# Fitting an antibody Fv around the tail of ThiS

The most distinctive residue at this site is the target's very last one, a glycine with no side chain to grip. It ends the Gly-Gly tail of the thiamine biosynthesis protein ThiS, here from an unclassified Saccharospirillum. All the structures and binding effects below came from computation rather than measurement.

Target sequence: MALFVNGEVVQLDSGTTLAALMNERYGERDNMAVALNRMVVPRADWARTELNQADRLDVFHAVAGG

Starting Fv: VH: EVQLVESGGGLVQPGGSLRLSCATSGFTSDVYTESWVRQPPGKALEWLGFIFTYGDSGTTEYSASVKGRFSISRDNSQSILYLQMNTLRAEDSATYYCARVDYYRYTPGYWGQGTSVTVSS VL: DIVMTQSPSSLAVSAGEKVTMSCKSSQSVYDDFYDKDALAWYQQKPGQSPKLLIYWASNRESGVPDRFTGSGSGTDFTLTINGVQAEDLAVYYCKQSVSLTTFGGGTKLELK

A model of the two together, with the target as the first chain:
Amino acid sequence: MALFVNGEVVQLDSGTTLAALMNERYGERDNMAVALNRMVVPRADWARTELNQADRLDVFHAVAGG
Amino acid sequence: EVQLVESGGGLVQPGGSLRLSCATSGFTSDVYTESWVRQPPGKALEWLGFIFTYGDSGTTEYSASVKGRFSISRDNSQSILYLQMNTLRAEDSATYYCARVDYYRYTPGYWGQGTSVTVSS
Amino acid sequence: DIVMTQSPSSLAVSAGEKVTMSCKSSQSVYDDFYDKDALAWYQQKPGQSPKLLIYWASNRESGVPDRFTGSGSGTDFTLTINGVQAEDLAVYYCKQSVSLTTFGGGTKLELK
Repeated sequence: MALFVNGEVVQLDSGTTLAALMNERYGERDNMAVALNRMVVPRADWARTELNQADRLDVFHAVAGG
Repeated sequence: EVQLVESGGGLVQPGGSLRLSCATSGFTSDVYTESWVRQPPGKALEWLGFIFTYGDSGTTEYSASVKGRFSISRDNSQSILYLQMNTLRAEDSATYYCARVDYYRYTPGYWGQGTSVTVSS
Repeated sequence: DIVMTQSPSSLAVSAGEKVTMSCKSSQSVYDDFYDKDALAWYQQKPGQSPKLLIYWASNRESGVPDRFTGSGSGTDFTLTINGVQAEDLAVYYCKQSVSLTTFGGGTKLELK
């Protein structure tokens, strides 16, 4: 399946979870946030969130303010 | 218009506690980072910590100099950022600023005007 | 922790001169998530809060005059003021944000 991560096309196997995608692309990293189709997905829900064709992910990593 | 306004500074005794507030307004993002930064009189800026807010969730990080004594929290319904300062010492005397970065259409560089804290016996 | 070292600690120049100041980090400040150097420059005039000048090493913040230029990469960064004006009298701080956040000690700019 093909979906978008920060506007980049990404190819994934069918049934890939958000947790699997985040681990593969970013590893284990604190202070990450994800919005799936403009809705924030709490980190506790990543393992049970399945991704679908044409989903749009916005991924953020905290930058200290100012 | 976007705005950050710190308040709650004042005079406090060593070992005491104080809670600072940062009222935020005019922001439209639901994914952002807010920091506390301090500056002792005549000295350099020192970052203290942040809260990273996304939707109703958040994570915090602290500098080693204040970890365990200070805590950052936020009332998302009122858009008020807090800094709880415990076990205050003379070296905590400074002007305290809040600052913010929004991630949608990345917009750094928002700072408040500061609030003064003096820790003195 | 990443240590940020600014030099010189102070300098005095005449109006219209070109000024450069250095910021060096103890480790790379390259952020692999954003694919950019997480290095910012701030101006602080007496009695005022800091004002962001430059972010991501070389991006000028909105409203910052063209005479301010950020350059460098990795561990070595420079802020340049091309044609210093009286209103540029301030302390300048660099800041890294790749590993939490650390400010430099500042460079004070004075006009002769």

H: and L: mark the binder's heavy and light chains, and residues without a prefix belong to the target. Numbering is sequential along each chain, not by an antibody scheme.

In the starting model, the tail from A62 to G66 ran between the two variable domains, while binder aromatics covered the target around N31 to A33 and V59 to H61. Each variant was made from the running best and compared with it.

## H:Y54->N

H:Y54->N looked likely to render the binder far less potent than the starting design. The CDR-H2 tyrosine had rested against A33 and V40. Asparagine hydrogen bonded to the M32 backbone instead, but the pose shifted, H:F50 left N31 and A62, and H:E61 lost its hydrogen bond to N31. A small polar group was probably a poor substitute for a ring on this nonpolar patch, so the replacement was dropped.

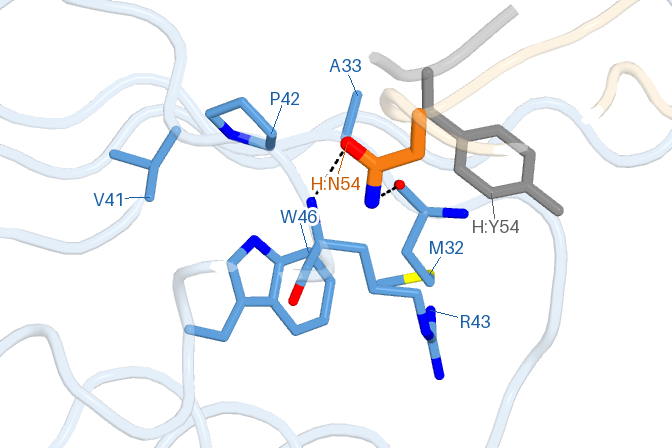
H:Y54->N near M32 and A33, with the old binder laid onto the new pose, the old side chain gray, the new one orange and target residues blue. Each close-up shows one of several predicted models, with close polar atoms joined by dashes; the text counts only contacts that most of the models share.

## H:Y54->L + H:A99->T + H:Y110->M

Predicted affinity following H:Y54->L + H:A99->T + H:Y110->M turned out much lower. Leucine kept A33 but no longer reached V40, while the H:F52 contact with M32 and the H:E61 bond to N31 disappeared. In CDR-H3, H:T99 gained a hydrogen bond to the G66 backbone, and position H:110 had no lasting contact before or after. The reduced coverage by CDR-H2 was a plausible cause, though the three effects could not be separated. None was kept.

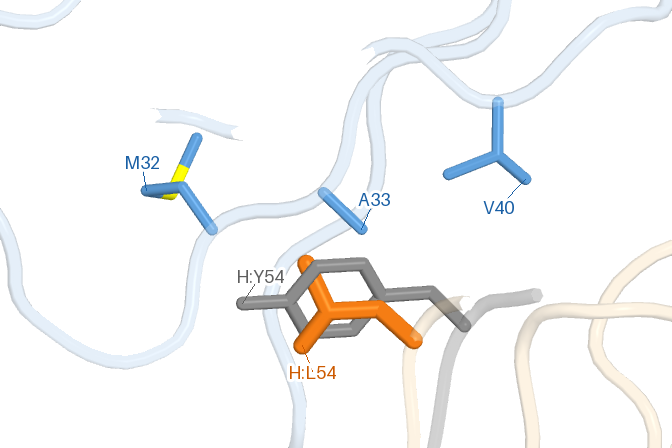
H:Y54->L beside M32, A33 and V40.

## H:Y106->F

Given H:Y106->F, the model expected improved binding. This CDR-H3 tyrosine had only grazed V63, and phenylalanine made no persistent target contact, so the contacts did not explain the gain. Shedding a hydroxyl near a nonpolar side chain may have helped. This variant became the running best.

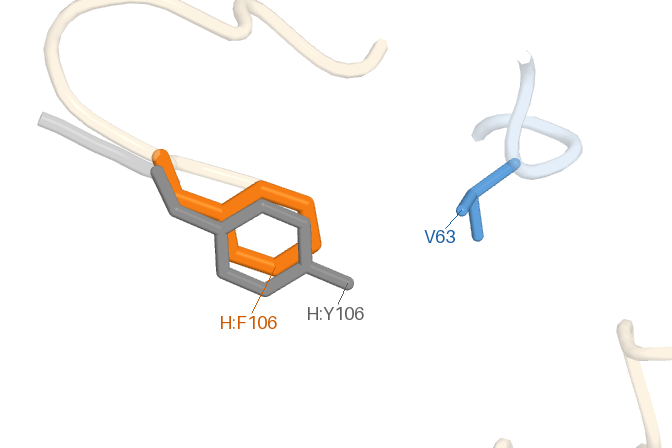
H:Y106->F and the target's V63.

## H:Y104->R

By the model's reckoning, the H:Y104->R variant was a far weaker binder than the running best. The CDR-H3 tyrosine had lain against D58 and F60, and with arginine the complex could not be placed reliably. The replacement removed a ring and put a positive charge beside H:R105, which this version of the loop may not have tolerated. The running best was unchanged.

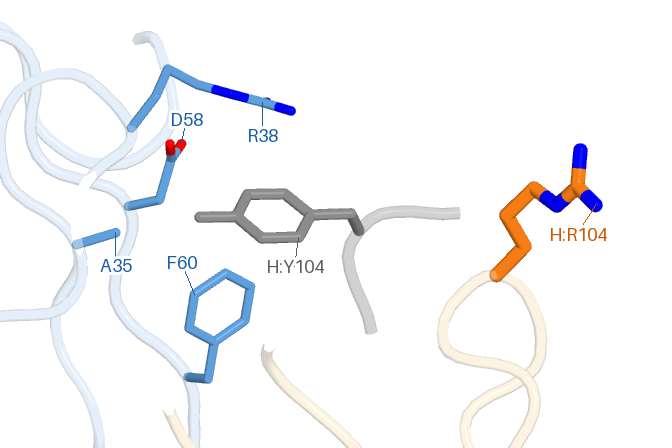
H:Y104->R near R38, D58 and F60, with the variant laid onto the earlier design's pose.

## H:T33->D + H:Y54->F + H:V101->T

H:T33->D + H:Y54->F + H:V101->T rendered the binder much less potent in the prediction, and no trustworthy pose emerged. H:T33 in CDR-H1 had touched V63 and A64, H:Y54 had covered A33 and V40, and H:V101 in CDR-H3 had sat against G65. Adding charge and polarity along a nonpolar tail could have been costly, since burying such groups strips away their water. No single replacement could be blamed, and the set was discarded.

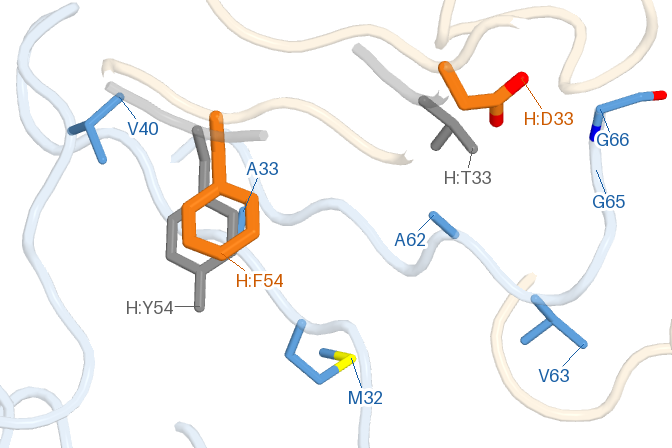
H:T33->D and H:Y54->F with A33, V40, V63 and neighboring target residues.

## H:F52->E + H:Y54->F + H:V101->L

With H:F52->E + H:Y54->F + H:V101->L installed, the binder was predicted to be far inferior, again without a dependable pose. H:F52 in CDR-H2 had spanned N31, M32, A33 and A62, linking the body of the target to its tail. Putting a carboxylate there was the obvious suspect. However, H:Y54->F was common to this set and the previous one, and leucine may have crowded G65, so the cause stayed open. These replacements were also dropped.

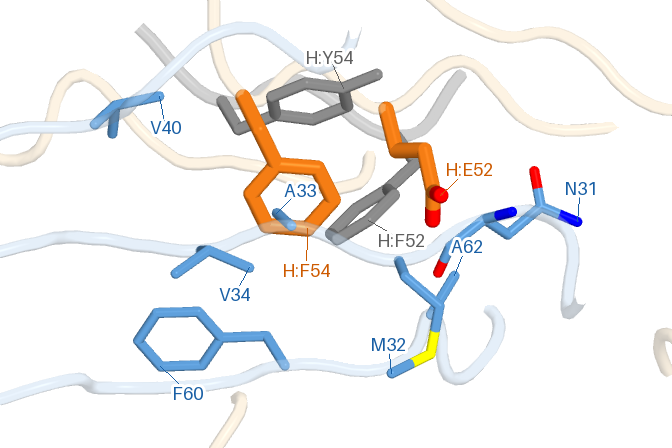
H:F52->E and H:Y54->F near N31, A33, V40 and A62, with the variant laid onto the earlier design's pose.

## L:Y34->F

L:Y34->F appeared likely to leave the binder far less potent than the running best. This CDR-L1 tyrosine had leaned on H61 and V63 and hydrogen bonded to the H61 backbone. Phenylalanine gave no reliable pose. Because only the hydroxyl was removed, that hydrogen bond was probably an important anchor, and the tyrosine stayed.

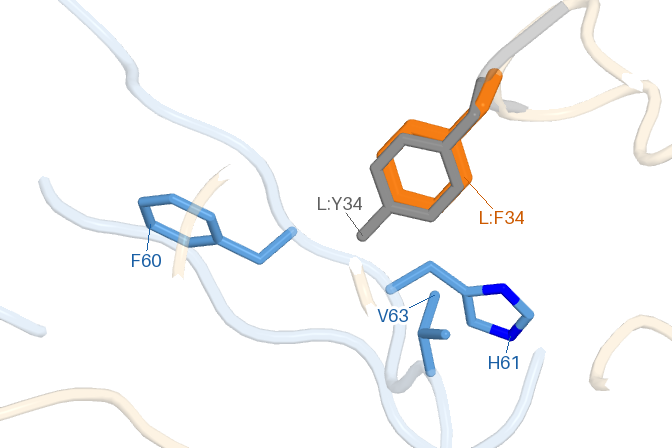
L:Y34->F near F60, H61 and V63, with the variant laid onto the earlier design's pose.

## H:Y103->L

Computed affinity after H:Y103->L came out much lower. The CDR-H3 tyrosine had contacted F60, A62 and V63 and hydrogen bonded to the V63 backbone. Leucine ended up against D58 and F60 in a shifted pose, where H:W47 lost A64 and both H:F50 and H:F52 lost N31. In this loop sequence, the tyrosine seemed to help hold the target in register, and it was retained.

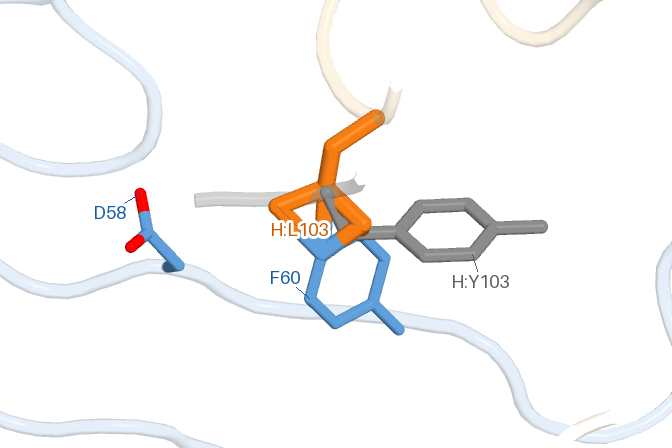
H:Y103->L beside D58 and F60, with the old binder laid onto the new pose.

## L:S97->V

Given L:S97->V, the model anticipated diminished binding. The CDR-L3 serine had only brushed V63 and A64, whereas valine made a firmer contact with V63. That extra contact was not enough, perhaps because a branched side chain fitted poorly so near the tail's backbone. The variant was set aside.

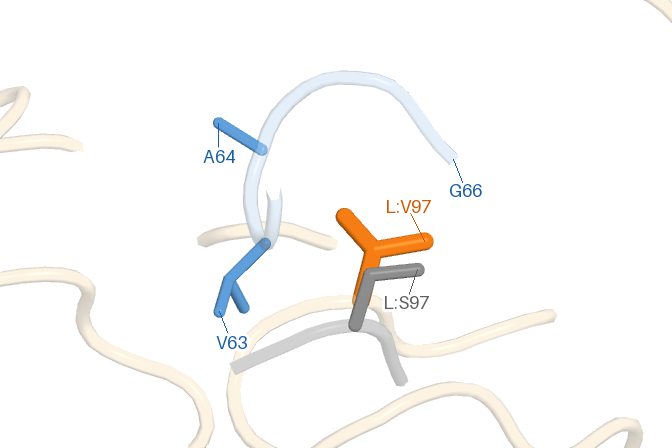
L:S97->V near V63, A64 and G66.

## L:S97->D

The model also rated the L:S97->D variant a weaker binder than the running best. Aspartate skimmed the tail from V63 to G66, which offered no positive side chain to pair with. Together with the valine result, this suggested a site suited to something small and neutral. Serine stayed.

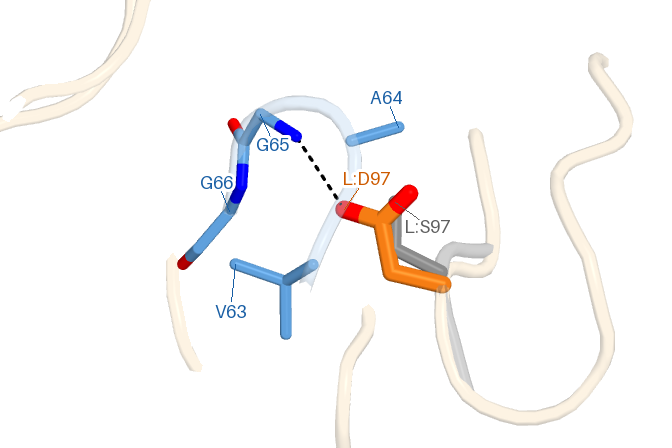
L:S97->D alongside V63 to G66.

## H:S57->T

H:S57->T made the binder less potent, according to the prediction. The CDR-H2 serine had been in marginal contact with P42, and threonine lost even that. Elsewhere, H:Y103 lost its side-chain contact with V63 and H:W111 left G66. How an added methyl group would cause those distant changes was unclear, and it was not kept.

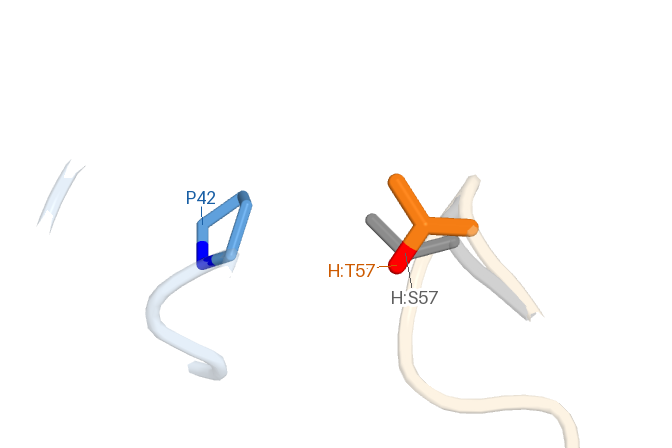
H:S57->T and the target's P42.

## H:F50->Y

With H:F50->Y in place, the model predicted an inferior binder. The CDR-H2 phenylalanine had fitted against N31, A62 and A64. Tyrosine gained a hydrogen bond to N31 and kept A64, but it lost A62, and H:W47 came off A64. The new bond apparently did not repay the looser fit around the tail's alanines, so the running best stood.

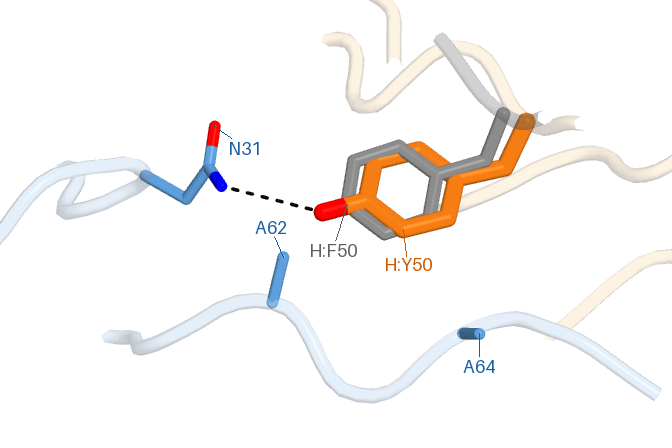
H:F50->Y among N31, A62 and A64.

## H:F50->L

H:F50->L seemed set to render the binder far less potent than the running best, and the model could not settle on a pose. Leucine is hydrophobic too, but it lacks the broad, flat face that had met N31, A62 and A64. Both replacements here pointed to a need for phenylalanine's particular shape, and it stayed.

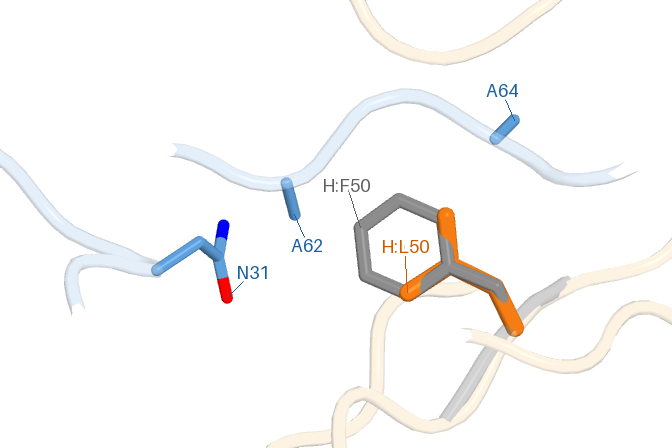
H:F50->L near N31, A62 and A64, with the variant laid onto the earlier design's pose.

## H:Y32->F + H:Y103->L + H:R105->D

Predicted affinity following H:Y32->F + H:Y103->L + H:R105->D turned out higher. Neither H:32 in CDR-H1 nor H:105 in CDR-H3 held a lasting target contact before or after. Leucine gave up the tyrosine's hydrogen bond and lay only lightly along F60 to V63. Meanwhile H:T33 gained A62, H:F106 reached V63, and H:E61 moved away from the like-charged D30, although H:F50 lost N31.

H:Y103->L alone had been very damaging in the model, so one or both partners changed the outcome, perhaps by altering how the loops sat. All three were carried into the new running best.

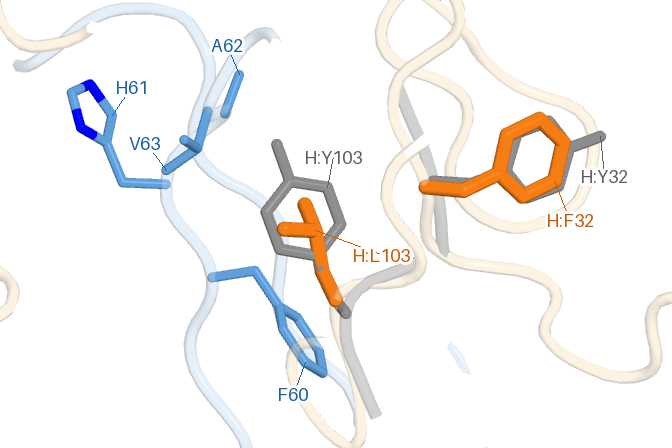
H:Y103->L and H:Y32->F with the target's F60 to V63.

## H:L103->E

Given H:L103->E, the model expected poorer binding. Glutamate settled against A62, but H:T33 lost both A62 and its hydrogen bond to the V63 backbone, and H:F52 traded N31 for V40 and F60. A charge on this largely nonpolar stretch probably disturbed its neighbors. Leucine was kept.

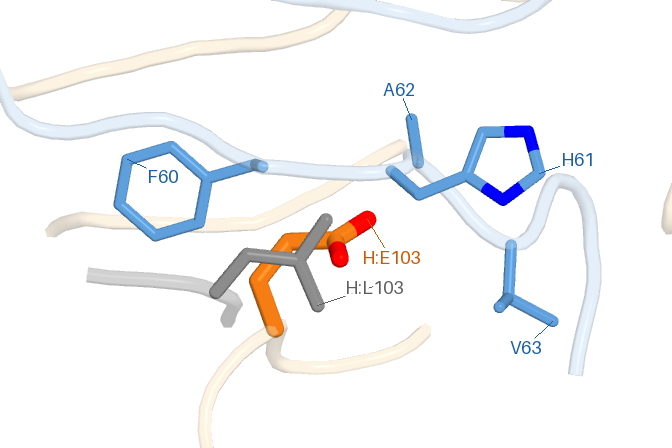
H:L103->E beside F60, H61, A62 and V63.

## H:L103->F

By the model's estimate, the H:L103->F variant was weaker than the running best. Phenylalanine made fuller contact with F60, A62 and V63 than leucine had, but H:F106 lost V63. In the revised loop, a ring at H:103 may have competed with H:F106 for the same surface, so leucine stayed again.

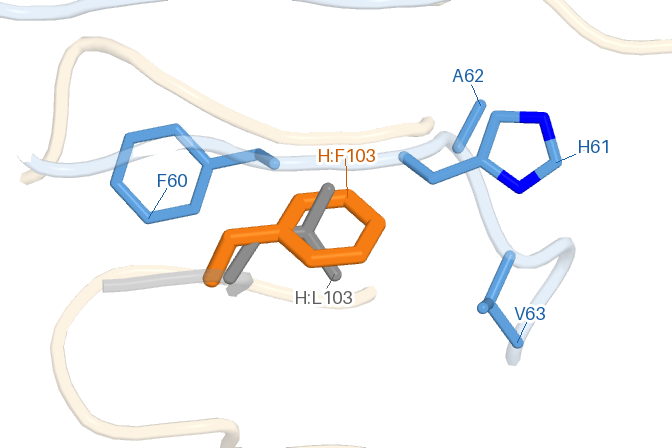
H:L103->F beside F60, H61, A62 and V63.

## H:R100->T

H:R100->T rendered the binder less potent in the model. The CDR-H3 arginine had just reached G65 and G66, and threonine made no sustained contact. H:T33 also lost its hold on V63, hydrogen bond included, and H:F50 lost A64. Arginine may have supported the tail's pocket or complemented the terminal carboxylate, though no salt bridge was seen. It was retained.

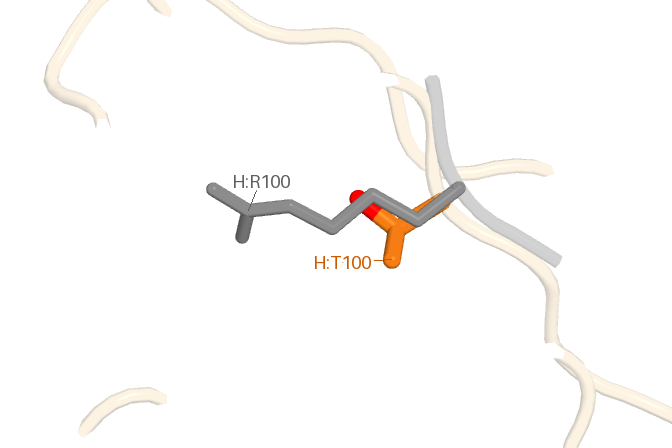
H:R100->T, with no target residue close enough to be drawn.

## H:Y104->R

With H:Y104->R installed in the current running best, the binder was predicted to be superior. Tyrosine had touched R38, D58 and F60. Arginine kept F60 and hydrogen bonded to the R38 backbone. In addition, H:S35 gained a bond to the G65 backbone, H:F50 recovered N31, and H:V101 met G66.

The same replacement had fared very badly before H:Y32->F + H:Y103->L + H:R105->D. A plausible reason for the reversal was that its neighbor H:105 was now negative rather than positive, but no variant isolated that. This replacement was kept.

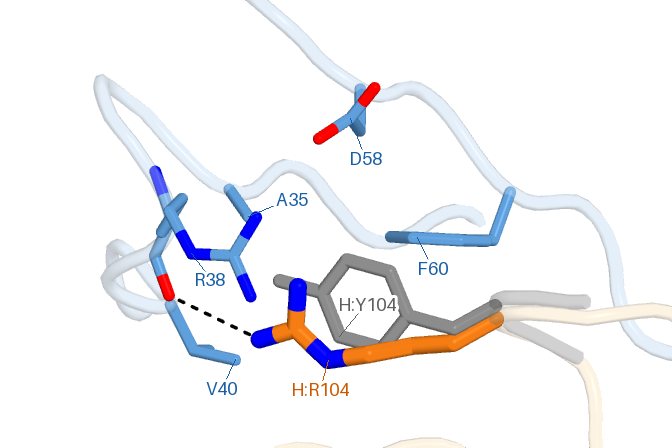
H:Y104->R near R38, D58 and F60.

## The final design

The best design overall carried H:Y32->F + H:Y103->L + H:Y104->R + H:R105->D + H:Y106->F. It was predicted to bind far better than the starting Fv, with a confidently modelled interface.

Final Fv: VH: EVQLVESGGGLVQPGGSLRLSCATSGFTSDVFTESWVRQPPGKALEWLGFIFTYGDSGTTEYSASVKGRFSISRDNSQSILYLQMNTLRAEDSATYYCARVDLRDFTPGYWGQGTSVTVSS VL: DIVMTQSPSSLAVSAGEKVTMSCKSSQSVYDDFYDKDALAWYQQKPGQSPKLLIYWASNRESGVPDRFTGSGSGTDFTLTINGVQAEDLAVYYCKQSVSLTTFGGGTKLELK

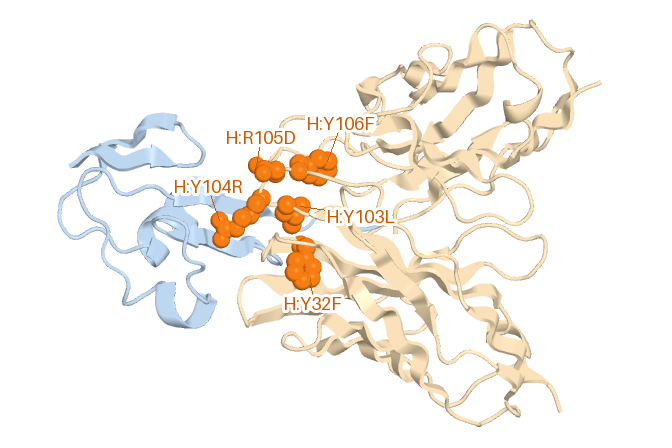
The whole final complex, with the target pale blue, the binder pale orange and side chains that differ from the start as orange spheres.

## What this target wants from a binder

The predictions favored gripping the tail by its backbone. In the final model, H:T33 hydrogen bonded to V63, L:K95 and L:S97 to A64, H:S35 to G65, and H:G109 and L:Y42 to G66. Just upstream, the H61 backbone appeared to need the hydroxyl of L:Y34.

Around the tail, the model preferred well-fitted rings: phenylalanine at H:50 against N31, A62 and A64, and tyrosine at H:54 over A33 and V40. H:F52 also covered N31 to A33, L:F33 covered Y26, M32 and V59 to H61, and L:D32 formed a salt bridge with R29, though none of these three was tested alone.

CDR-H3 did best as a matched set, with leucine at H:103 and phenylalanine at H:106 on V63, arginine at H:104 by R38 and F60, aspartate at H:105, and arginine retained at H:100. The predictions argued against acidic side chains along the nonpolar tail, anything larger than serine at L:97 or H:57, and assuming that a replacement at H:103 or H:104 would behave the same way once its neighbors changed.